The target is cytidine deaminase from Physalacriaceae: MSLSSAERDNLIRAAFEAKDKAYSRYSHFPVGAALLAQDGAIVQGCSVDNVSYVDTICAERVAIVKAVSDGITNFRALAITSNLFSAISPCGLCRQVLHEFCDPHMPILLIPSDYPSSDVKETTLGGLFPS

The starting binder is a nanobody, numbered sequentially along its chain: QVQLVESGGGSVQAGGSLRLSCAASGRTSSLDAMAWFRQAPGKERENVAVIELILDSPYYAESVKGRFTISRDNAKNTVYLQMNSLKPEDTAVYYCAAGEDFYHYYTRPEGYDYWGQGTQVTVSS

Folding the sequences together gives this model.
Amino acid sequence: MSLSSAERDNLIRAAFEAKDKAYSRYSHFPVGAALLAQDGAIVQGCSVDNVSYVDTICAERVAIVKAVSDGITNFRALAITSNLFSAISPCGLCRQVLHEFCDPHMPILLIPSDYPSSDVKETTLGGLFPS
Amino acid sequence: QVQLVESGGGSVQAGGSLRLSCAASGRTSSLDAMAWFRQAPGKERENVAVIELILDSPYYAESVKGRFTISRDNAKNTVYLQMNSLKPEDTAVYYCAAGEDFYHYYTRPEGYDYWGQGTQVTVSS
């Protein structure tokens, strides 16, 4: 499933906006995510740290649980960004949660912090489980 | 369940190079990241470099950026730290660490489940 240029740009912008809202007191590693719903709505999520560390909720999971709580369960794309100059993949917990709701062919945009100086890495959800 | 064994430490003059190796064995398929930390006497253990194992994405502490390179030998479950242009402040015990599903805290010791025993690096001026 491909994205139009406008959809892609909007989704990337939304991921950066989400990152700016992250609660990163303990990790110092803000992450932003944006989901594109089937109907075109964008659902943002930011990472939310916790003092216990293990109770931290990643941006991808925040976006998914927010979307599902609003009745949105079908998604066309996901964008993720952080403060790293390199693309970074979802963690294992986030990959499991995404797998529950998202098609393995769904595009995932992994966005370096210095975008557009560095290119977006495009993959699929299935591509994040290499054998 | 995972064992990590470091090697390659030693003594070197300032400006020199060393290469550390960390071999992972056991149930390594669940690992998301491997990292190098270091601890100088009287100081807290600090992150040096991380490699995220899904995309092989590296991260470096600012103090080593441009001098150190983390890499992986996919076939051998081995991670390397190439340390160039070494300085006396790089003197520390270097630890290999590996973690499952915790990359969000990839620069913090709490993000890692498995640790090696450490290897000493000494840089003389």
């Amino acid at each position: 499933m491909s994205l139009s240029s406008a959809e892609r740009d909007n989704l990337i912008r939304a991921a950066f906006e989400a990152k700016d809202k992250a609660y990163s007191r303990y990790s110092h590693f803000p992450v932003g995510a944006a989901l594109l719903a089937q109907d075109g709505a964008i659902v943002q999520g930011c990472s939310v740290d916790n003092v216990s560390y293990v109770d931290t909720i990643c941006a991808e999971r925040v976006a998914i649980v927010k979307a599902v709580s609003d009745g949105i369960t079908n998604f066309r794309a996901l964008a993720i960004t952080s403060n790293l100059f390199s693309a970074i993949s979802p963690c294992g917990l986030c990959r499991q949660v995404l797998h529950e709701f998202c098609d393995p062919h769904m595009p995932i945009l992994l966005i370096p912090s210095d975008y557009p100086s560095s290119d977006v890495k495009e993959t699929t959800l299935g591509g994040l489980f290499p054998s | 369940q995972v064992q990590l064994v470091e090697s390659g430490g030693g003594s070197v003059q300032a400006g020199g190079s060393l290469r550390l190796s960390c071999a992972a064995s056991g149930r390594t398929s669940s690992l998301d990241a491997m990292a190098w930390f270091r601890q100088a006497p009287g100081k807290e253990r600090e992150n040096v470099a991380v490699i995220e194992l899904i995309l092989d994405s590296p991260y470096y502490a600012e103090s080593v950026k441009g001098r150190f390179t983390i890499s992986r030998d996919n076939a051998k479950n081995t991670v390397y730290l190439q340390m160039n242009s070494l300085k006396p402040e790089d003197t520390a015990v270097y630890y290999c660490a590996a973690g499952e599903d915790f990359y969000h805290y990839y620069t913090r010791p709490e993000g890692y489940d498995y640790w090696g025993q450490g290897t000493q690096v000494t840089v003389s001026s």

All structures and changes in binding described here are predicted, not measured.

## Candidate 1: positions 54 and 55

Predicted binding after I54->K and L55->T, both in CDR2, is reduced. In the starting design, I54 rests against the target's S89, R95 and L128, and L55 against its S89 and K121. The candidate cannot be placed reliably. A lysine near the target's R95 may be repelled, but the two changes are not separated here.

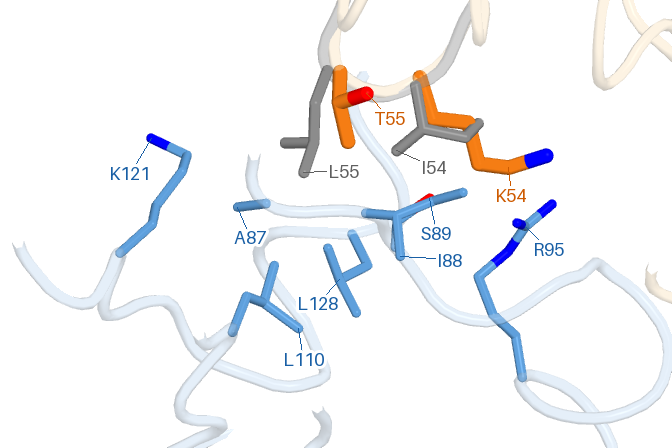
I54->K and L55->T laid onto the starting pose, with old side chains gray, new ones orange and target residues, including S89, R95, K121 and L128, blue. Dashes in these pictures mark polar contacts in a single prediction; the text follows the consensus of the predictions, so the two can differ.

## Candidate 2: position 57

S57->D makes predicted binding weaker. This CDR2 serine hydrogen-bonds to the backbone of the target's A87. Aspartate adds a charge and cannot donate a hydrogen bond as serine can, which may explain the loss, although its position in the model is uncertain.

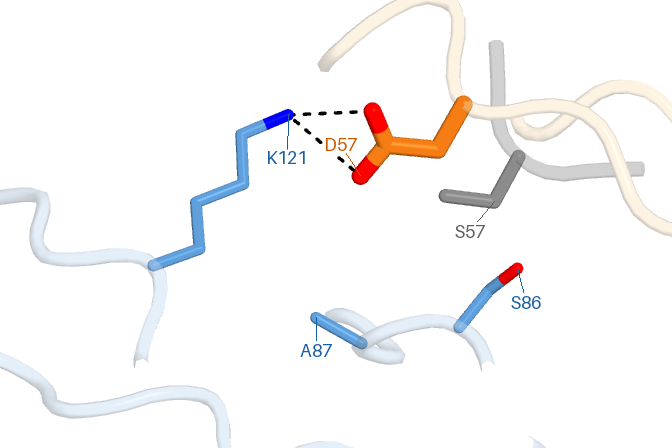
S57->D beside target residues S86, A87 and K121.

## Candidate 3: positions 59 and 105

With Y59->F and Y105->S, computed binding goes down. Y59 in CDR2 touches the target's L84. Y105 in CDR3 lies against the target's Y26, S27, Y53 and T56 and hydrogen-bonds to T56. Serine is probably too small to cover that surface, but no dependable structure emerges, and either change could be responsible.

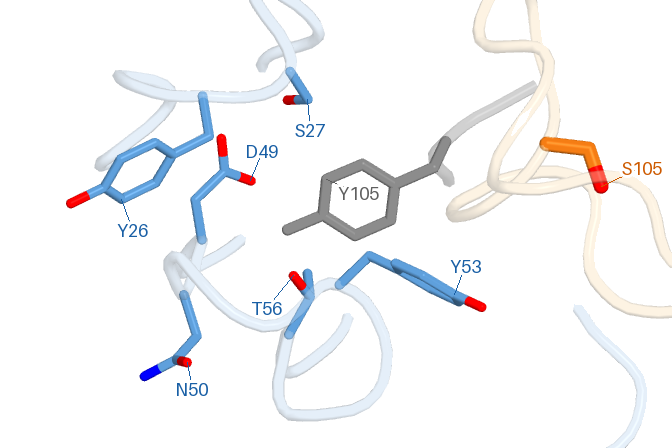
Y105->S among target residues Y26, S27, Y53 and T56.

## Candidate 4: positions 105 and 106

The candidate with Y105->H and Y106->M is predicted to underperform the current lead, still the starting design. Both CDR3 tyrosines meet target rings: Y105 meets Y26 and Y53, while Y106 meets F29 and also touches L84. Histidine and methionine may supply too little aromatic surface, though their contacts cannot be assigned.

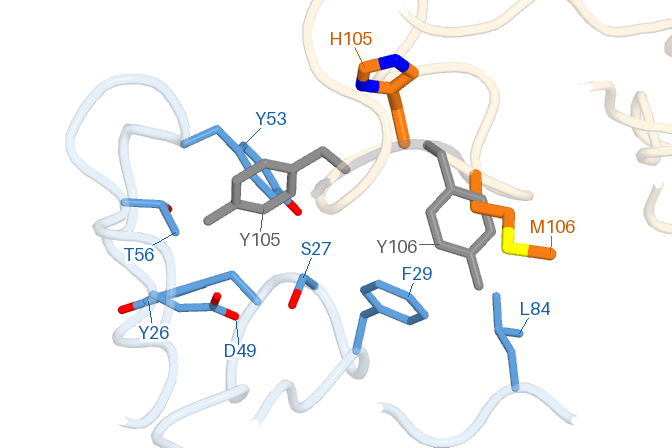
Y105->H and Y106->M with target residues Y26, F29, Y53 and L84.

## Candidate 5: position 106

Predicted binding after Y106->F is improved. Without its hydroxyl, the ring keeps the target's F29 but leaves L84. Nearby, the binder's F102 gains the target's I88 and its H104 gains F29. The binder's Y103 trades the target's E60 and I88 for a hydrogen bond to the Y53 backbone, and its D32 loses a bond to the target's G92.

A wholly nonpolar ring may let CDR3 settle more favorably. This candidate becomes the current lead.

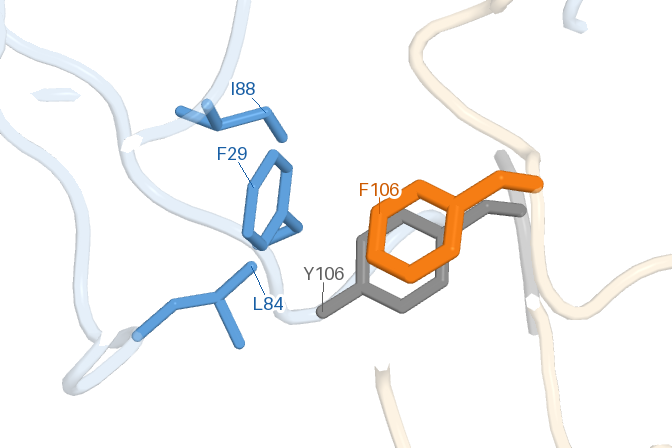
Y106->F with target residues F29, L84 and I88.

## Candidate 6: position 32

D32->A makes modelled binding weaker. The CDR1 aspartate forms a salt bridge with the target's R95, whereas alanine finds no lasting contact. The binder shifts: its E52 pairs with R95 instead, while its S57 and Y103 lose their hydrogen bonds to the target backbone. The original charge pair appears to help hold the binder in register.

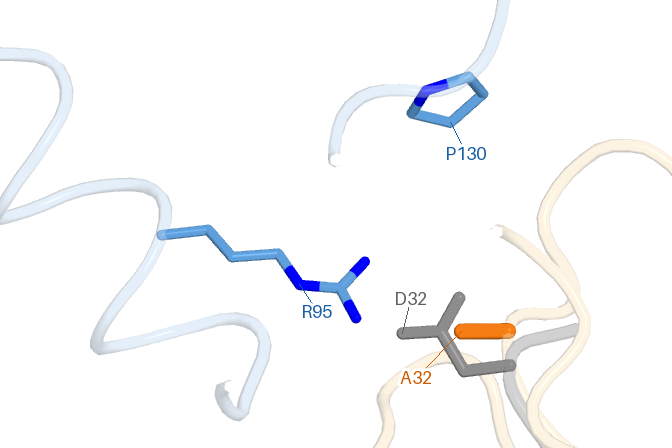
D32->A with target residues R95 and P130.

## Candidate 7: positions 102 and 105

With F102->M and Y105->L, expected binding goes down. In the current lead, F102 touches the target's I88, and Y105 occupies the site around the target's Y26 and Y53. The replacements keep CDR3 hydrophobic but remove two flat rings and a hydroxyl. Hydrophobicity alone seems insufficient, although the model offers no trustworthy arrangement to inspect.

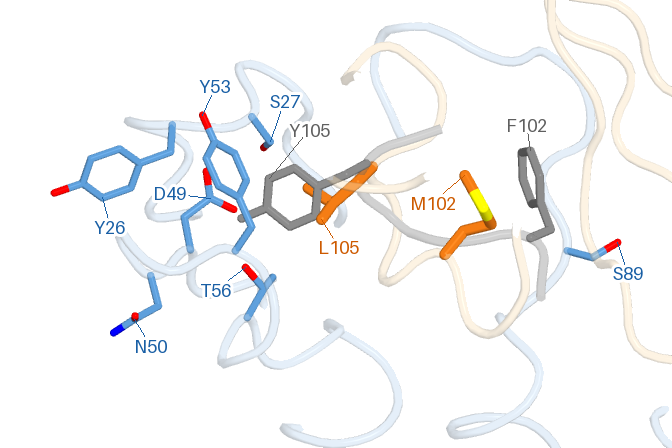
F102->M and Y105->L with target residues Y26, Y53, T56 and S89.

## Candidate 8: position 105

The Y105->D candidate is predicted to underperform the current lead. How it sits is unresolved, but this single change shows that the position matters by itself. A short carboxylate is costly to strip of water and probably cannot replace a ring against the target's Y26 and Y53.

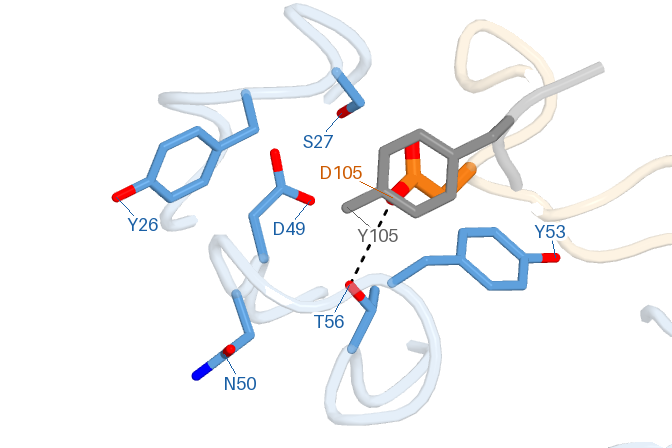
Y105->D among target residues Y26, D49, Y53 and T56.

## Candidate 9: position 54

Predicted binding after I54->D is reduced. Isoleucine contacts the target's S89, R95 and L128. An aspartate could in principle pair with the arginine, yet no convincing complex results. The likelier requirement is nonpolar bulk against the target's leucine and the hydrocarbon stem of its arginine, which would also fit the earlier candidate with lysine here.

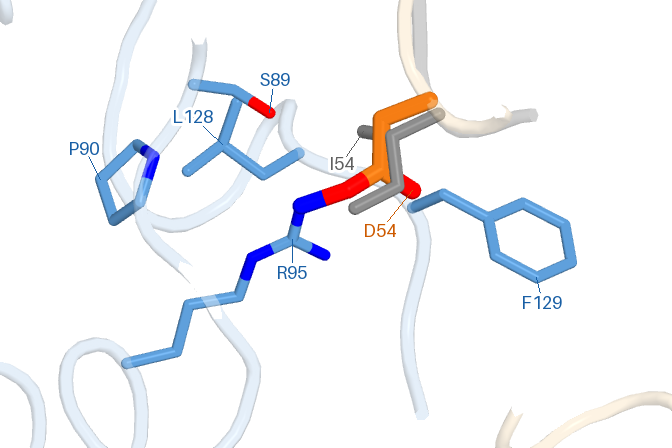
I54->D with target residues S89, R95 and L128.

## Candidate 10: positions 52 and 105

Together, E52->S and Y105->V make computed binding much weaker. E52 in CDR2 hydrogen-bonds to the target's S89, which serine may be too short to reach. Valine lacks both the ring of Y105 and its hydroxyl. Two loops may thus lose their hold at once, but the new contacts are unknown and the loss cannot be apportioned.

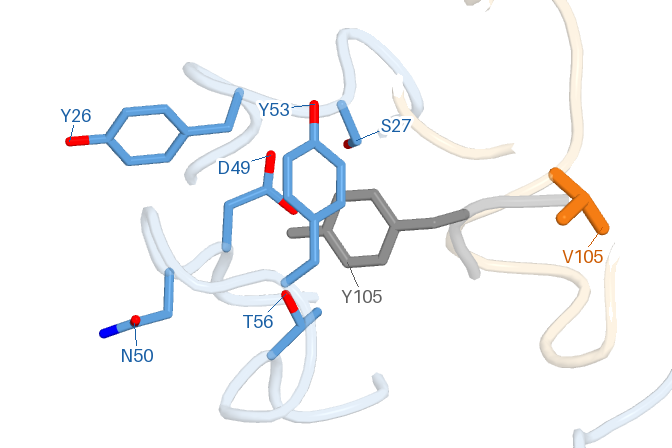
Y105->V among target residues Y26, S27, Y53 and T56.

## Candidate 11: position 108

With R108->L, predicted binding goes up. Both side chains lie against the target's Y53 from CDR3, but leucine does so without bringing a charge or a long flexible chain, a plausible advantage.

The binder's D32 regains its hydrogen bond to the target's G92, and its D101 now bonds backbone to backbone with G92 and L93. The binder's F102 lets go of the target's I88, and its Y103 loses the bond to Y53. The change joins Y106->F in the current lead.

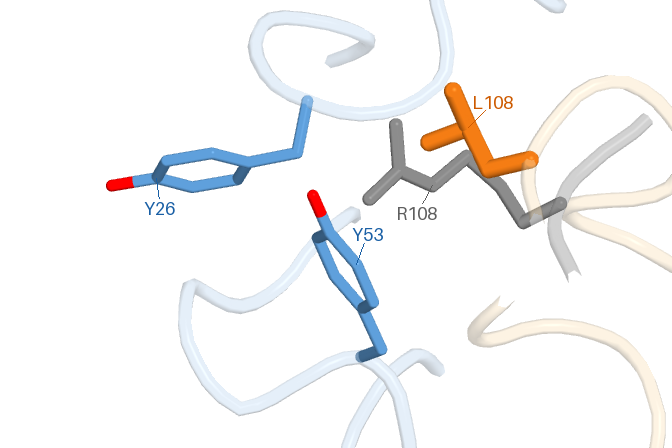
R108->L beside target residues Y26 and Y53.

## Candidate 12: position 105

The Y105->F candidate is expected to bind less well than the current lead. The ring still meets the target's Y26, S27, Y53 and T56, but the hydrogen bond to T56 disappears, as do the backbone bonds made by the binder's D101. New contacts from the binder's H104 to the target's V31 and C58 apparently do not compensate. The hydroxyl that is dispensable at position 106 seems valuable here, where it has a partner.

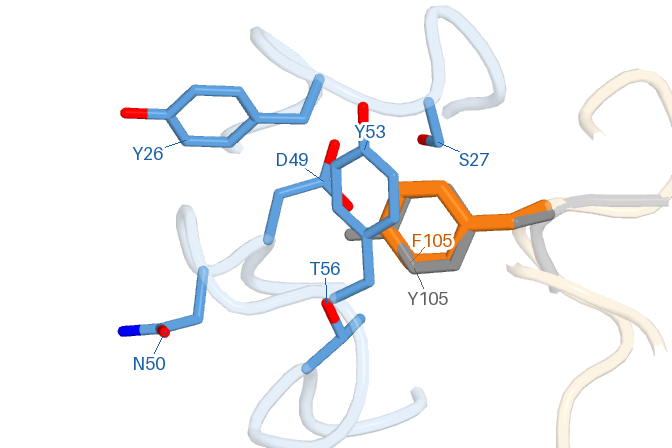
Y105->F among target residues Y26, S27, Y53 and T56.

## Candidate 13: position 108

Predicted binding after L108->P is greatly reduced. Leucine leans on the target's Y53, while the proline candidate has no well-defined placement. Proline is also nonpolar, but it has less reach, restricts the backbone and removes an amide hydrogen, so it may distort CDR3.

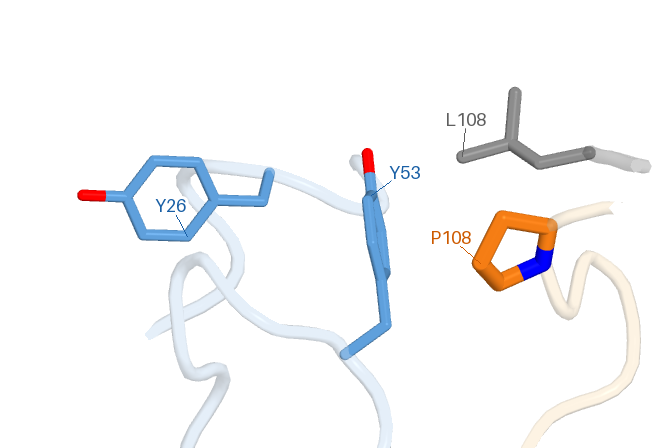
L108->P beside target residues Y26 and Y53.

## Candidate 14: positions 59 and 103

Y59->N with Y103->W makes modelled binding essentially no different. Asparagine only grazes the target's L84. In CDR3, tryptophan gives up the tyrosine's hydrogen bond to the target's S89 backbone and its contact with C91, and finds no stable substitute. The binder's H104 gains a bond to the target's F29 backbone. Either that offsets the losses or the lost contacts contribute little. Neither change is kept.

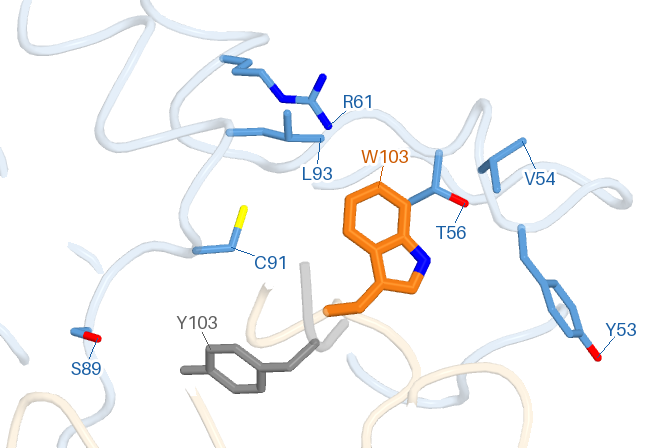
Y103->W with target residues Y53, R61, S89, C91 and L93.

## Candidate 15: positions 55 and 59

The candidate with L55->I and Y59->I is predicted to outperform the current lead. L55 touches the target's S89 and K121, and I55, branching closer to the backbone, also reaches its A87, I88 and L110. I59 retains the target's L84, and the binder's E52 adds a hydrogen bond to the S89 backbone. A snugger fit at position 55 is a plausible cause, though the gain belongs to the pair. Both changes are carried forward.

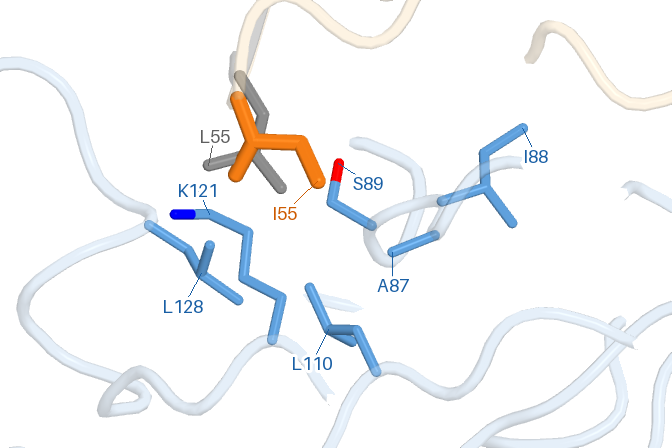
L55->I among target residues A87, I88, S89, L110 and K121.

## Candidate 16: position 55

Computed binding after I55->T is sharply reduced. Threonine keeps the target's K121 and hydrogen-bonds to its A87 backbone, but no longer packs against I88, S89 or L110. The binder's neighboring I54 also loses the target's R95 and L128. Threonine branches as isoleucine does, so size and nonpolar surface appear to matter more than the added hydrogen bond.

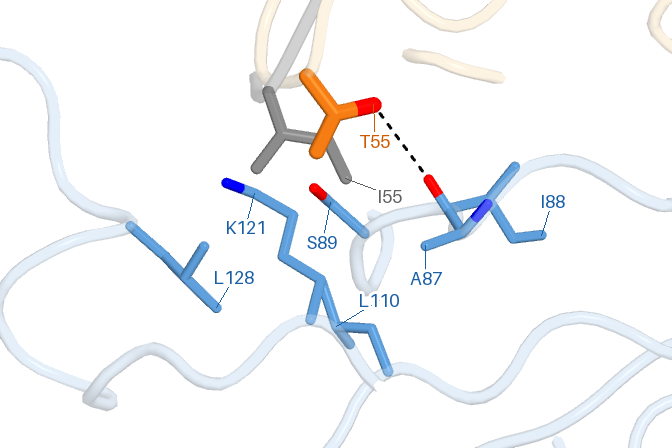
I55->T among target residues A87, I88, S89, L110 and K121.

## Candidate 17: positions 101 and 105

D101->H and Y105->W, both in CDR3, make predicted binding far weaker. Position 101 loses its backbone hydrogen bond to the target's G92 and now scarcely reaches it. Tryptophan contacts the target's Y53, V54 and T56, but gives up Y26, S27 and the bond to T56. The larger ring may not fit the tyrosine's site, although either change could dominate.

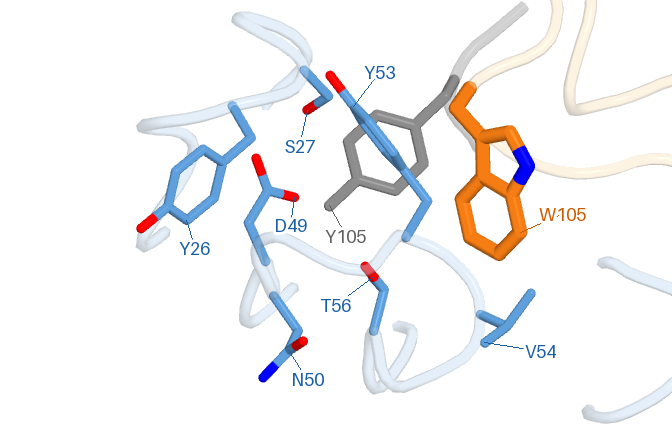
Y105->W with target residues Y26, S27, Y53, V54 and T56.

## Candidate 18: positions 102 and 104

With F102->Y and H104->G, expected binding goes down steeply. H104 in CDR3 hydrogen-bonds to the target's S27 and D49 and rests on its F29 and T56, whereas glycine only brushes S27 and F29. Position 102 moves from the target's T56, C58 and L93 to its C91 and S89 backbone, and the binder's E52 loses its own bond to that backbone. The missing histidine, a looser loop and the displaced ring could all contribute. The current lead stands.

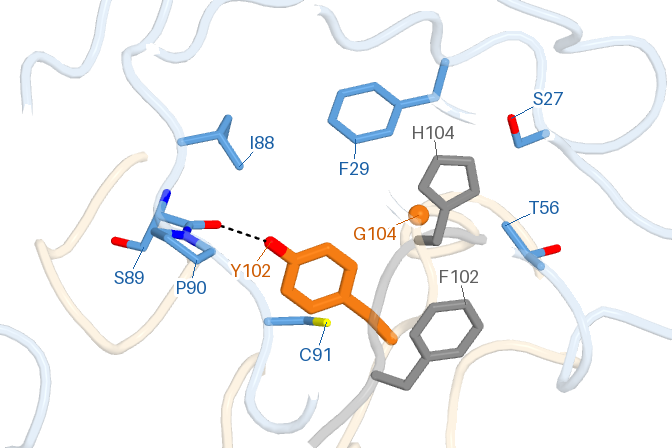
F102->Y and H104->G with target residues S27, F29, T56, S89 and C91.

## What the target wants

The best design is candidate 15, which carries L55->I, Y59->I, Y106->F and R108->L: QVQLVESGGGSVQAGGSLRLSCAASGRTSSLDAMAWFRQAPGKERENVAVIELIIDSPIYAESVKGRFTISRDNAKNTVYLQMNSLKPEDTAVYYCAAGEDFYHYFTLPEGYDYWGQGTQVTVSS

Its predicted binding is far better than that of the starting design, and its interface is modelled with moderate confidence.

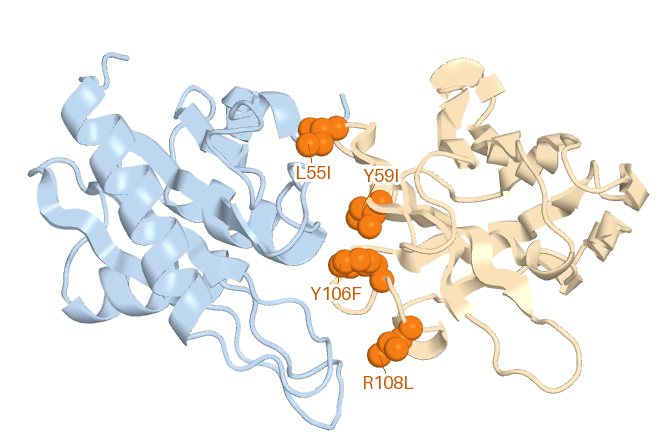
The final complex, with the target pale blue, the binder pale orange and side chains that differ from the start as orange spheres.

In CDR3, the predictions favor tyrosine at 105, with its ring against the target's Y26 and Y53 and a hydrogen bond to T56. Every candidate that replaces it fares worse, even when only the hydroxyl is removed. They favor phenylalanine at 106 against the target's F29 and L84, and leucine at 108 against its Y53. The binder's D101, F102 and H104 look worth keeping, though they are changed only in pairs.

In CDR1 and CDR2, they favor an acidic residue at 32 facing the target's R95, and isoleucines at 54 and 55 against the surface around its S89, L110 and L128. Serine at 57 and, less certainly, glutamate at 52 supply useful hydrogen bonds to the target's A87 and S89. Binder positions 59 and 103 appear more tolerant.

The predictions argue against aspartate at 54, 57 or 105, threonine at 55, proline at 108 and loss of the charge at 32. Overall, they favor well-fitted nonpolar side chains where the binder only packs, and retention of the polar groups that bond to the target's R95, A87 and T56.